The target is a TrmB family transcriptional regulator from the archaeal group Nitrososphaerota. Its binding site is a largely helical surface, bordered by strands and loops, where hydrophobic side chains lie among several arginines.

Target sequence: MRPEVRRCLISEVCLTPEQADVYLLVNVEGRMDAAGMAARLGITSEDARRLADSLVNLGGFIEYDQTRYEAMHPRFTAVNMYRRACERRGVPFGRNKDVDNIGVELERPYEDARTNMASRGSR

The starting design is a 66-residue helical minibinder: SNRGYIDLEDFRAVMLFFVEEGEHDEVLEIIPAILRRHVLPAQRPEFERIVAEVLAAIAENIRRSQ

Computed backbone of the complex, before any changes:
């Protein structure tokens, strides 16, 4: 994963580093429960759930089922989270090429992960 | 709350923003991707109304640019 995408999530979308890591993980690898996030990131399941819940609240994730979270399409979610951050900060929402690039860079790995899940019989 | 699917007000806001920015191809690519994975059956009528609004805005932009 390109470090500039992570950096822009933090600087432009105003995610914490921990939120950015969870957002990227689920976009790139597919829907995941808190235990899976915890194992991949070296954090506790409690922290993973707290971070994933925060990304639902920020407009980046949905609750796929009772245990798993799913990222919505990154060209939508990167801009959506940026729009919501602008609203919270009272600054104008507008075109941000760094934010657009987040979605562009994530689109292929996002779709590849979900194509692979469909091949394995996951919903 | 426990939301398993997309917030339609977010969807509307972002799609109309893309239209305002002239990103028509992006809108046309994103709409079916969202419908395929993130729209509940109960949301479908409102989703379709929003899509119609967005497509009309694209058509207006195209007409104005001619």
């Amino acid at each position: 994963m390109r470090p500039e995408v992570r950096r822009c999530l933090i600087s432009e979308v105003c995610l914490t580093p921990e939120q950015a890591d969870v957002y990227l993980l689920v976009n790139v690898e597919g829907r995941m429960d808190a235990a899976g996030m915890a194992a991949r990131l070296g954090i506790t399941s409690e922290d993973a759930r707290r971070l994933a819940d925060s990304l639902v609240n920020l407009g980046g994730f949905i609750e796929y089922d009772q245990t798993r979270y799913e990222a919505m399409h990154p060209r939508f979610t990167a801009v959506n989270m940026y729009r919501r951050a602008c609203e919270r900060r009272g600054v104008p929402f507008g075109r941000n090429k760094d934010v657009d690039n987040i979605g562009v860079e994530l689109e292929r790995p996002y779709e590849d992960a979900r194509t692979n899940m469909a091949s394995r019989g996951s919903r | 709350s426990n939301r398993g699917y997309i917030d339609l007000e977010d969807f509307r806001a972002v799609m109309l923003f893309f239209v305002e920015e002239g990103e028509h191809d992006e809108v046309l690519e994103i709409i079916p991707a969202i419908l395929r994975r993130h729209v509940l059956p109960a949301q479908r009528p409102e989703f379709e109304r929003i899509v119609a609004e967005v497509l009309a805005a694209i058509a207006e932009n195209i007409r104005r640019s001619q």

All structures and effects on binding described here are a prediction model's estimates, presumably reasonable but never measured.

In the starting complex, binder helix 1 lies against target Phe76, Val79, Asn80 and Arg83, while helix 2 meets target Arg75. Each mutant is made from the template, meaning the best design so far, and is ranked against it.

## Mutant 1: positions 14 and 26

Val14Ile/Glu26Thr ranks about the same as the starting design, which remains the template. In helix 1, Val14 rests on target Phe76, Val79 and Asn80, and the longer isoleucine also reaches Arg83. In helix 2, Thr26 stays against target Arg75 but exchanges the glutamate's salt bridge for a hydrogen bond. The substitutions may each be harmless, or their effects may cancel.

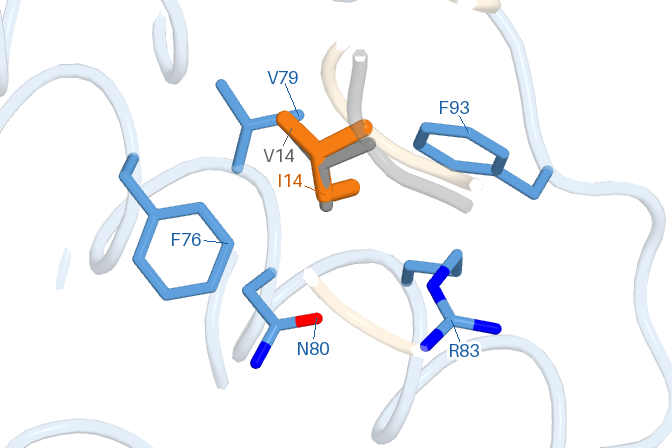
Val14Ile, with the old side chain in gray, the new one in orange, and target Phe76, Val79, Asn80, Arg83 and Phe93 in blue. These views use one predicted model apiece and draw its polar contacts as dashes; only those that persist from model to model count as bonds in the text.

## Mutant 2: position 10

Asp10Asn ranks worse. From helix 1, Asp10 hydrogen-bonds to target Asn80 and forms salt bridges with Arg83 and Arg84. Asparagine has nearly the same shape but no charge, and it only touches Asn80 and hydrogen-bonds to Arg83. The comparison suggests that negative charge matters beside these arginines.

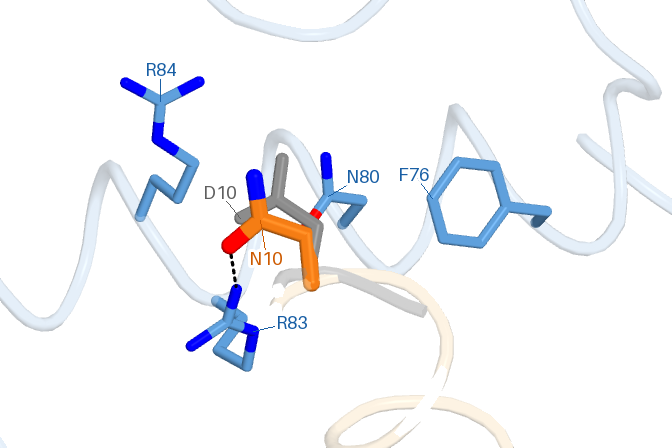
Asp10Asn beside target Phe76, Asn80, Arg83 and Arg84.

## Mutant 3: position 6

With Ile6Val the design ranks better and becomes the template. Residue 6, in the loop before helix 1, lies on target Met72 and Phe76 with either side chain, as suits a branched hydrocarbon. Elsewhere, binder Ile34 loses contact with Phe76. The smaller valine may fit more comfortably, but the contacts do not explain the gain.

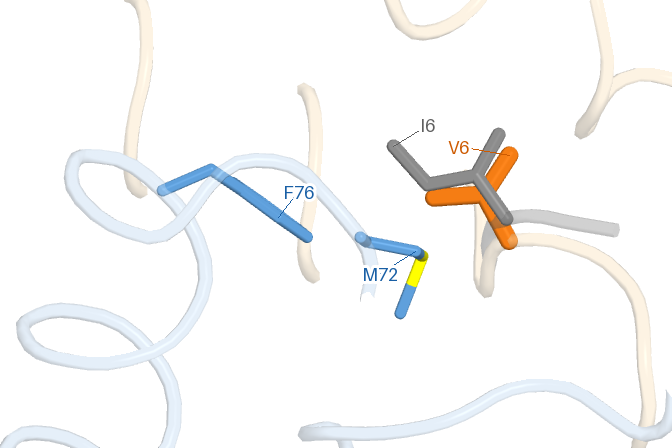
Ile6Val with target Met72 and Phe76.

## Mutant 4: position 10

Asp10Ile ranks far worse. Isoleucine can make none of the aspartate's polar interactions and only grazes target Phe76 and Asn80. Nearby packing suffers too: binder Val6, Ala13 and Val14 lose their contacts with target Phe76, Arg83 and Val79, respectively. A nonpolar group at this charged spot probably disturbs how helix 1 sits.

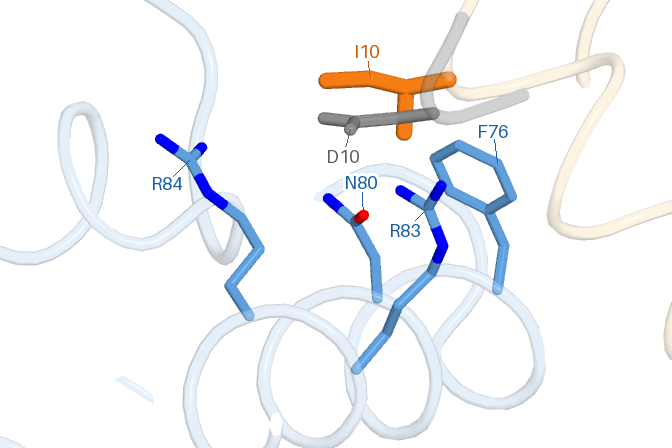
Asp10Ile near target Phe76, Asn80, Arg83 and Arg84.

## Mutant 5: position 33

Ala33Gly leaves the ranking essentially unchanged and is not kept. Ala33, in helix 2, only brushes target His73, and glycine has no stable partner. Some packing shifts, with binder Ile34 reaching target Phe76 and binder Ile30 leaving target Arg75, but the alanine's methyl group seems to contribute little.

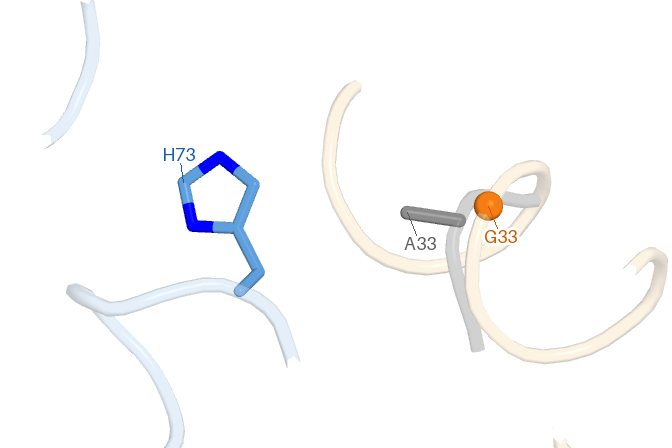
Ala33Gly and target His73.

## Mutant 6: positions 26 and 30

The double substitution Glu26Ile/Ile30Thr ranks worse. Both positions are in helix 2 and lean on target Arg75 in the template. Ile26 keeps that contact without the salt bridge, while the smaller, polar Thr30 leaves Arg75 and scarcely reaches target Phe76. Mutant 1 gives up the same salt bridge at no net cost, so lost packing at position 30 is a plausible cause, although neither substitution is tested alone.

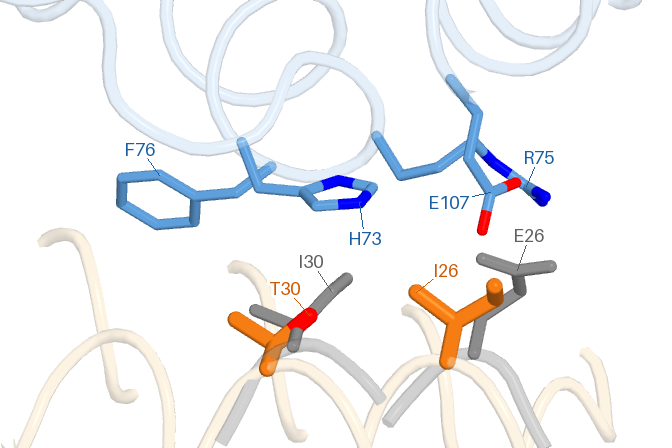
Glu26Ile/Ile30Thr with target His73, Arg75, Phe76 and Glu107.

## Mutant 7: position 10

Asp10Ser ranks worse than the template. The serine hydrogen-bonds to target Arg83 and Arg84, but the salt bridges and the contact with Asn80 are gone. As with asparagine, a neutral polar group appears to be an incomplete substitute for a carboxylate.

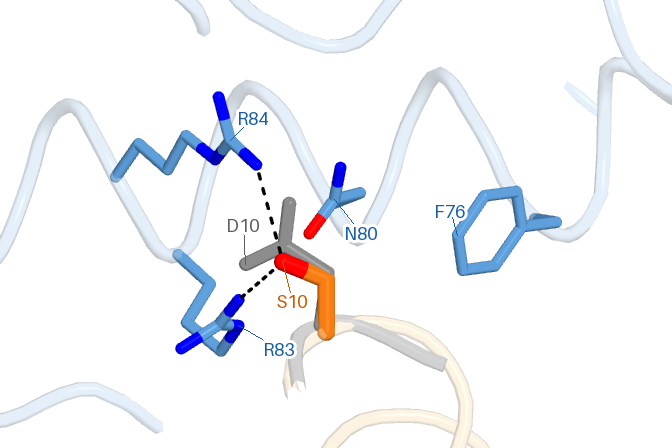
Asp10Ser among target Phe76, Asn80, Arg83 and Arg84.

## Mutant 8: position 13

Ala13Gln ranks level with the template, so alanine stays. Either residue at this helix 1 position lies against target Arg83. The glutamine's amide finds no hydrogen-bonding partner on the target, which may be why its extra length brings nothing.

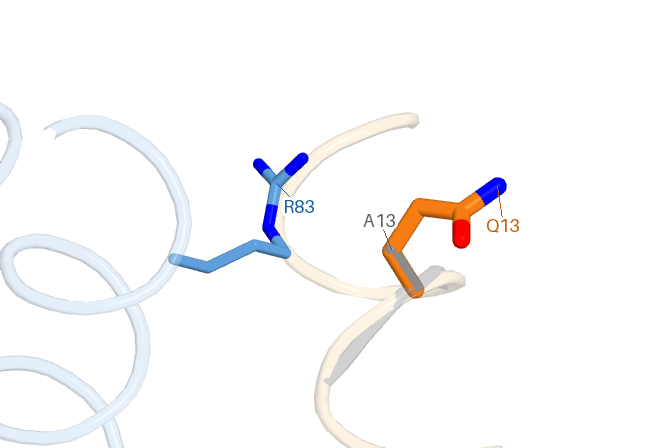
Ala13Gln next to target Arg83.

## Mutant 9: position 11

The ranking worsens with Phe11Ile. Phe11, in helix 1, has only marginal contact with target Phe76, whereas isoleucine packs against it. Binder Asp10 and Ile34 also gain contact with that ring, while Val6 loses it. These contacts give no clear explanation, though the phenylalanine might support the binder's own fold.

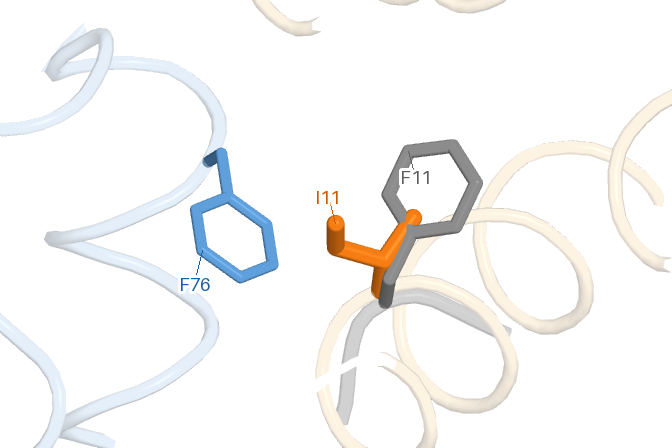
Phe11Ile beside target Phe76.

## Mutant 10: positions 5 and 26

Tyr5Ala/Glu26Leu ranks better, and both substitutions join Val6 in the template. Loop residue 5 only skims target Ile62, as tyrosine or as alanine. Leu26 gives up the salt bridge to target Arg75 but still lies against it, and binder Glu29 gains a hydrogen bond to target His73.

Arginine has a hydrocarbon stem beneath its charged tip, and leucine may suit that surface. Removing the bulky tyrosine could also help, so the credit belongs to the pair.

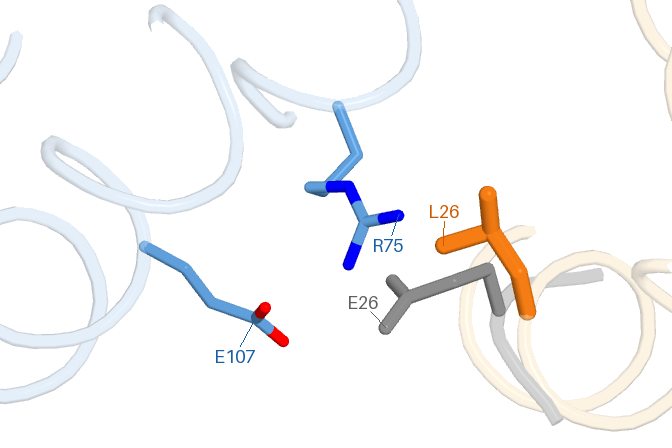
Glu26Leu with target Arg75 and Glu107.

## Mutant 11: positions 5 and 37

Ala5Gly/Arg37Asn makes no appreciable difference to the ranking and is set aside. Gly5 stays at the fringe of target Ile62. In helix 2, Arg37 sits near the like charge of target Arg31, and asparagine replaces that pairing with a hydrogen bond to target Arg114. Meanwhile binder Arg3 loses its contacts with target Asp53, Val56 and Asn57, and binder Gly4 gains a backbone hydrogen bond to target Glu63. Gains and losses may balance.

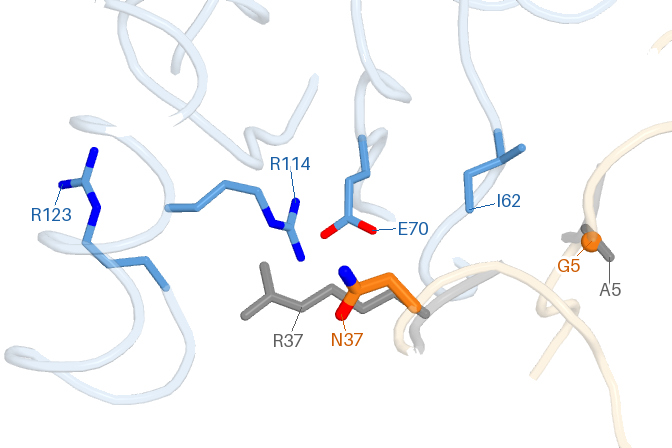
Ala5Gly/Arg37Asn with target Ile62, Glu70, Arg114 and Arg123.

## Mutant 12: positions 3 and 18

Combining Arg3Glu/Phe18Ala gives a mutant that ranks worse. Arg3, in the N-terminal loop, forms salt bridges with target Asp53 and Glu63, touches Val56, and hydrogen-bonds to Asn57 and the Glu63 backbone. Glutamate brings a negative charge to this acidic patch and retains only faint contact with Glu63.

In helix 1, Ala18 cannot reach target Val79 as phenylalanine does, and binder Phe17 loses Val79 as well. The charge reversal, the lost hydrophobic packing or both could be responsible.

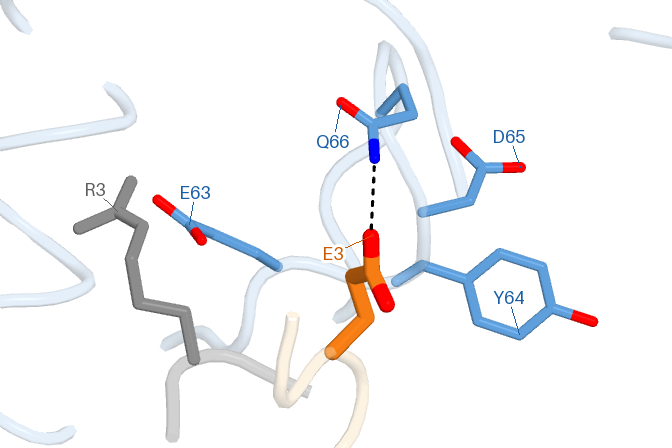
Arg3Glu, with the old binder laid onto the new pose, near target Glu63, Tyr64, Asp65 and Gln66.

## Mutant 13: positions 33 and 48

Ala33Glu/Glu48Asp ranks on a par with the template, which is retained. Where alanine hardly meets the target, Glu33 lies on His73 and Tyr110, hydrogen-bonds to Tyr110 and forms a salt bridge with Arg114. It also approaches the like charge of target Glu111, and the binder's N-terminal loop shifts much as in mutant 11, either of which might offset the gains. Residue 48, in helix 3, has no lasting target contact in either form.

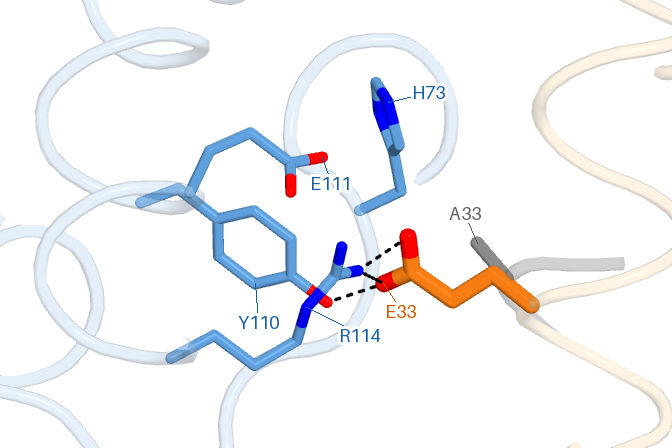
Ala33Glu among target His73, Tyr110, Glu111 and Arg114.

## Mutant 14: position 37

With Arg37Asp the ranking holds steady, and the template stands. The reversal replaces a like-charge approach to target Arg31 with a salt bridge to target Arg114. That looks favorable, and the contacts leave unclear why it brings no gain, although binder Arg3 again lets go of target Asp53, Val56 and Asn57.

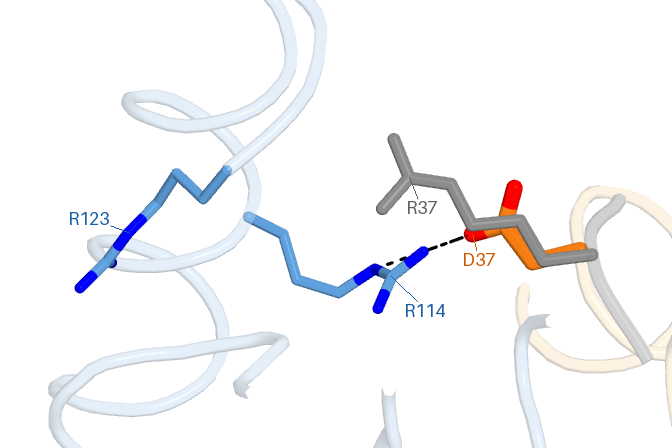
Arg37Asp near target Arg114 and Arg123.

## Mutant 15: positions 5 and 21

Ala5Ser/Glu21Asn ranks neither better nor worse and is not carried forward. Ser5, like alanine, only grazes target Ile62. Glu21, in helix 1, packs and pairs its charge with target Arg95, which asparagine hardly reaches. Binder Glu23 also forms a salt bridge with Arg95 and may cushion the loss.

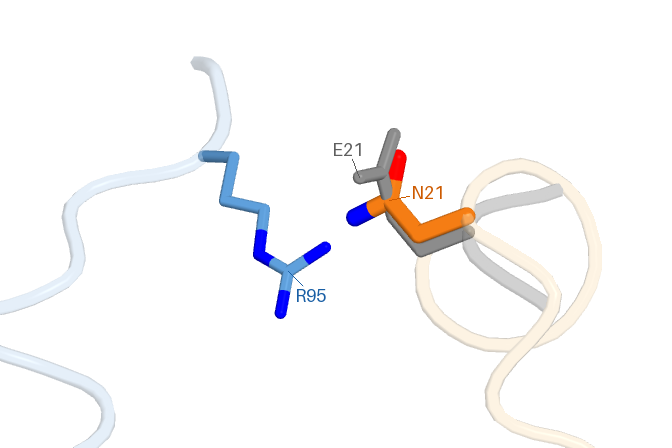
Glu21Asn beside target Arg95.

## Mutant 16: positions 37 and 38

Arg37Ser/His38Asn ranks about even with the template and does not replace it. Ser37 removes the positive charge near target Arg31 and lightly touches Ile62 and Glu70. In the loop after helix 2, His38 rests on target Ile62 and Met72, while asparagine keeps only Met72. This edge of the interface seems tolerant of smaller polar residues.

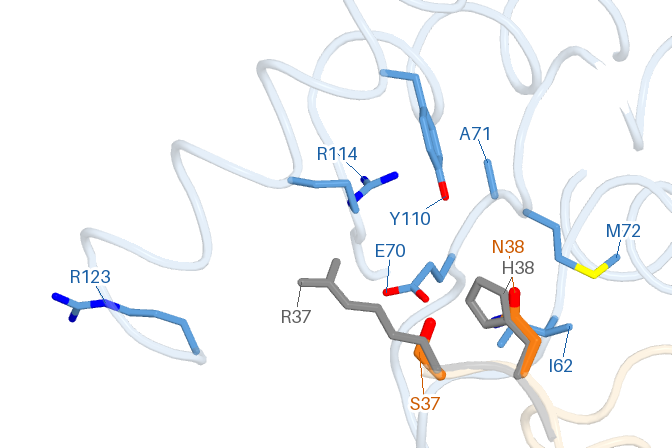
Arg37Ser/His38Asn with target residues including Ile62, Glu70, Met72, Tyr110 and Arg114.

## The final design and the target's preferences

The best design overall is mutant 10, which carries Tyr5Ala/Ile6Val/Glu26Leu. It ranks far better than the start, and its interface is predicted with confidence.

Final sequence: SNRGAVDLEDFRAVMLFFVEEGEHDLVLEIIPAILRRHVLPAQRPEFERIVAEVLAAIAENIRRSQ

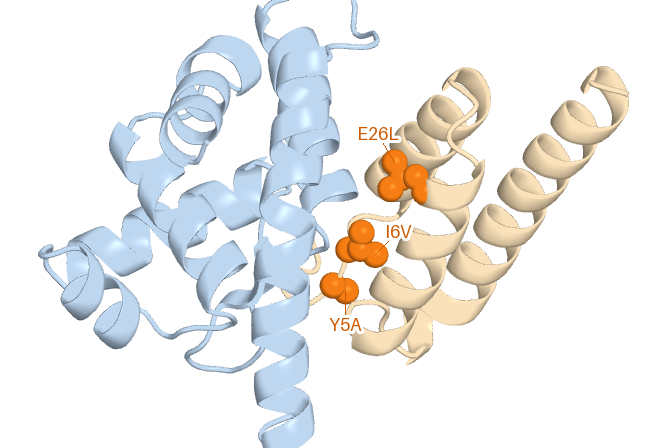
The final complex, with the target in pale blue, the binder in pale orange and the side chains that differ from the start as orange spheres.

The predictions most clearly favor aspartate at binder position 10, facing target Asn80, Arg83 and Arg84. The neutral polar replacements rank worse, and isoleucine far worse. Around this charge, the modelled interface uses hydrophobic side chains: binder Val6 on target Met72 and Phe76, binder Val14, Phe17 and Phe18 around target Val79, and binder Leu26 and Ile30 along target Arg75. Valine is preferred to isoleucine at position 6, and phenylalanine to isoleucine at 11. Leu26 is favored in combination with Ala5.

The predictions argue against pairing an acidic residue 3 with a truncated residue 18, or Ile26 with a polar residue 30. They are indifferent to the substitutions tried at positions 13, 21, 33, 37 and 38, even those that add a salt bridge. What they favor is a binder that keeps its carboxylate at position 10 and surrounds it with well-fitted nonpolar packing.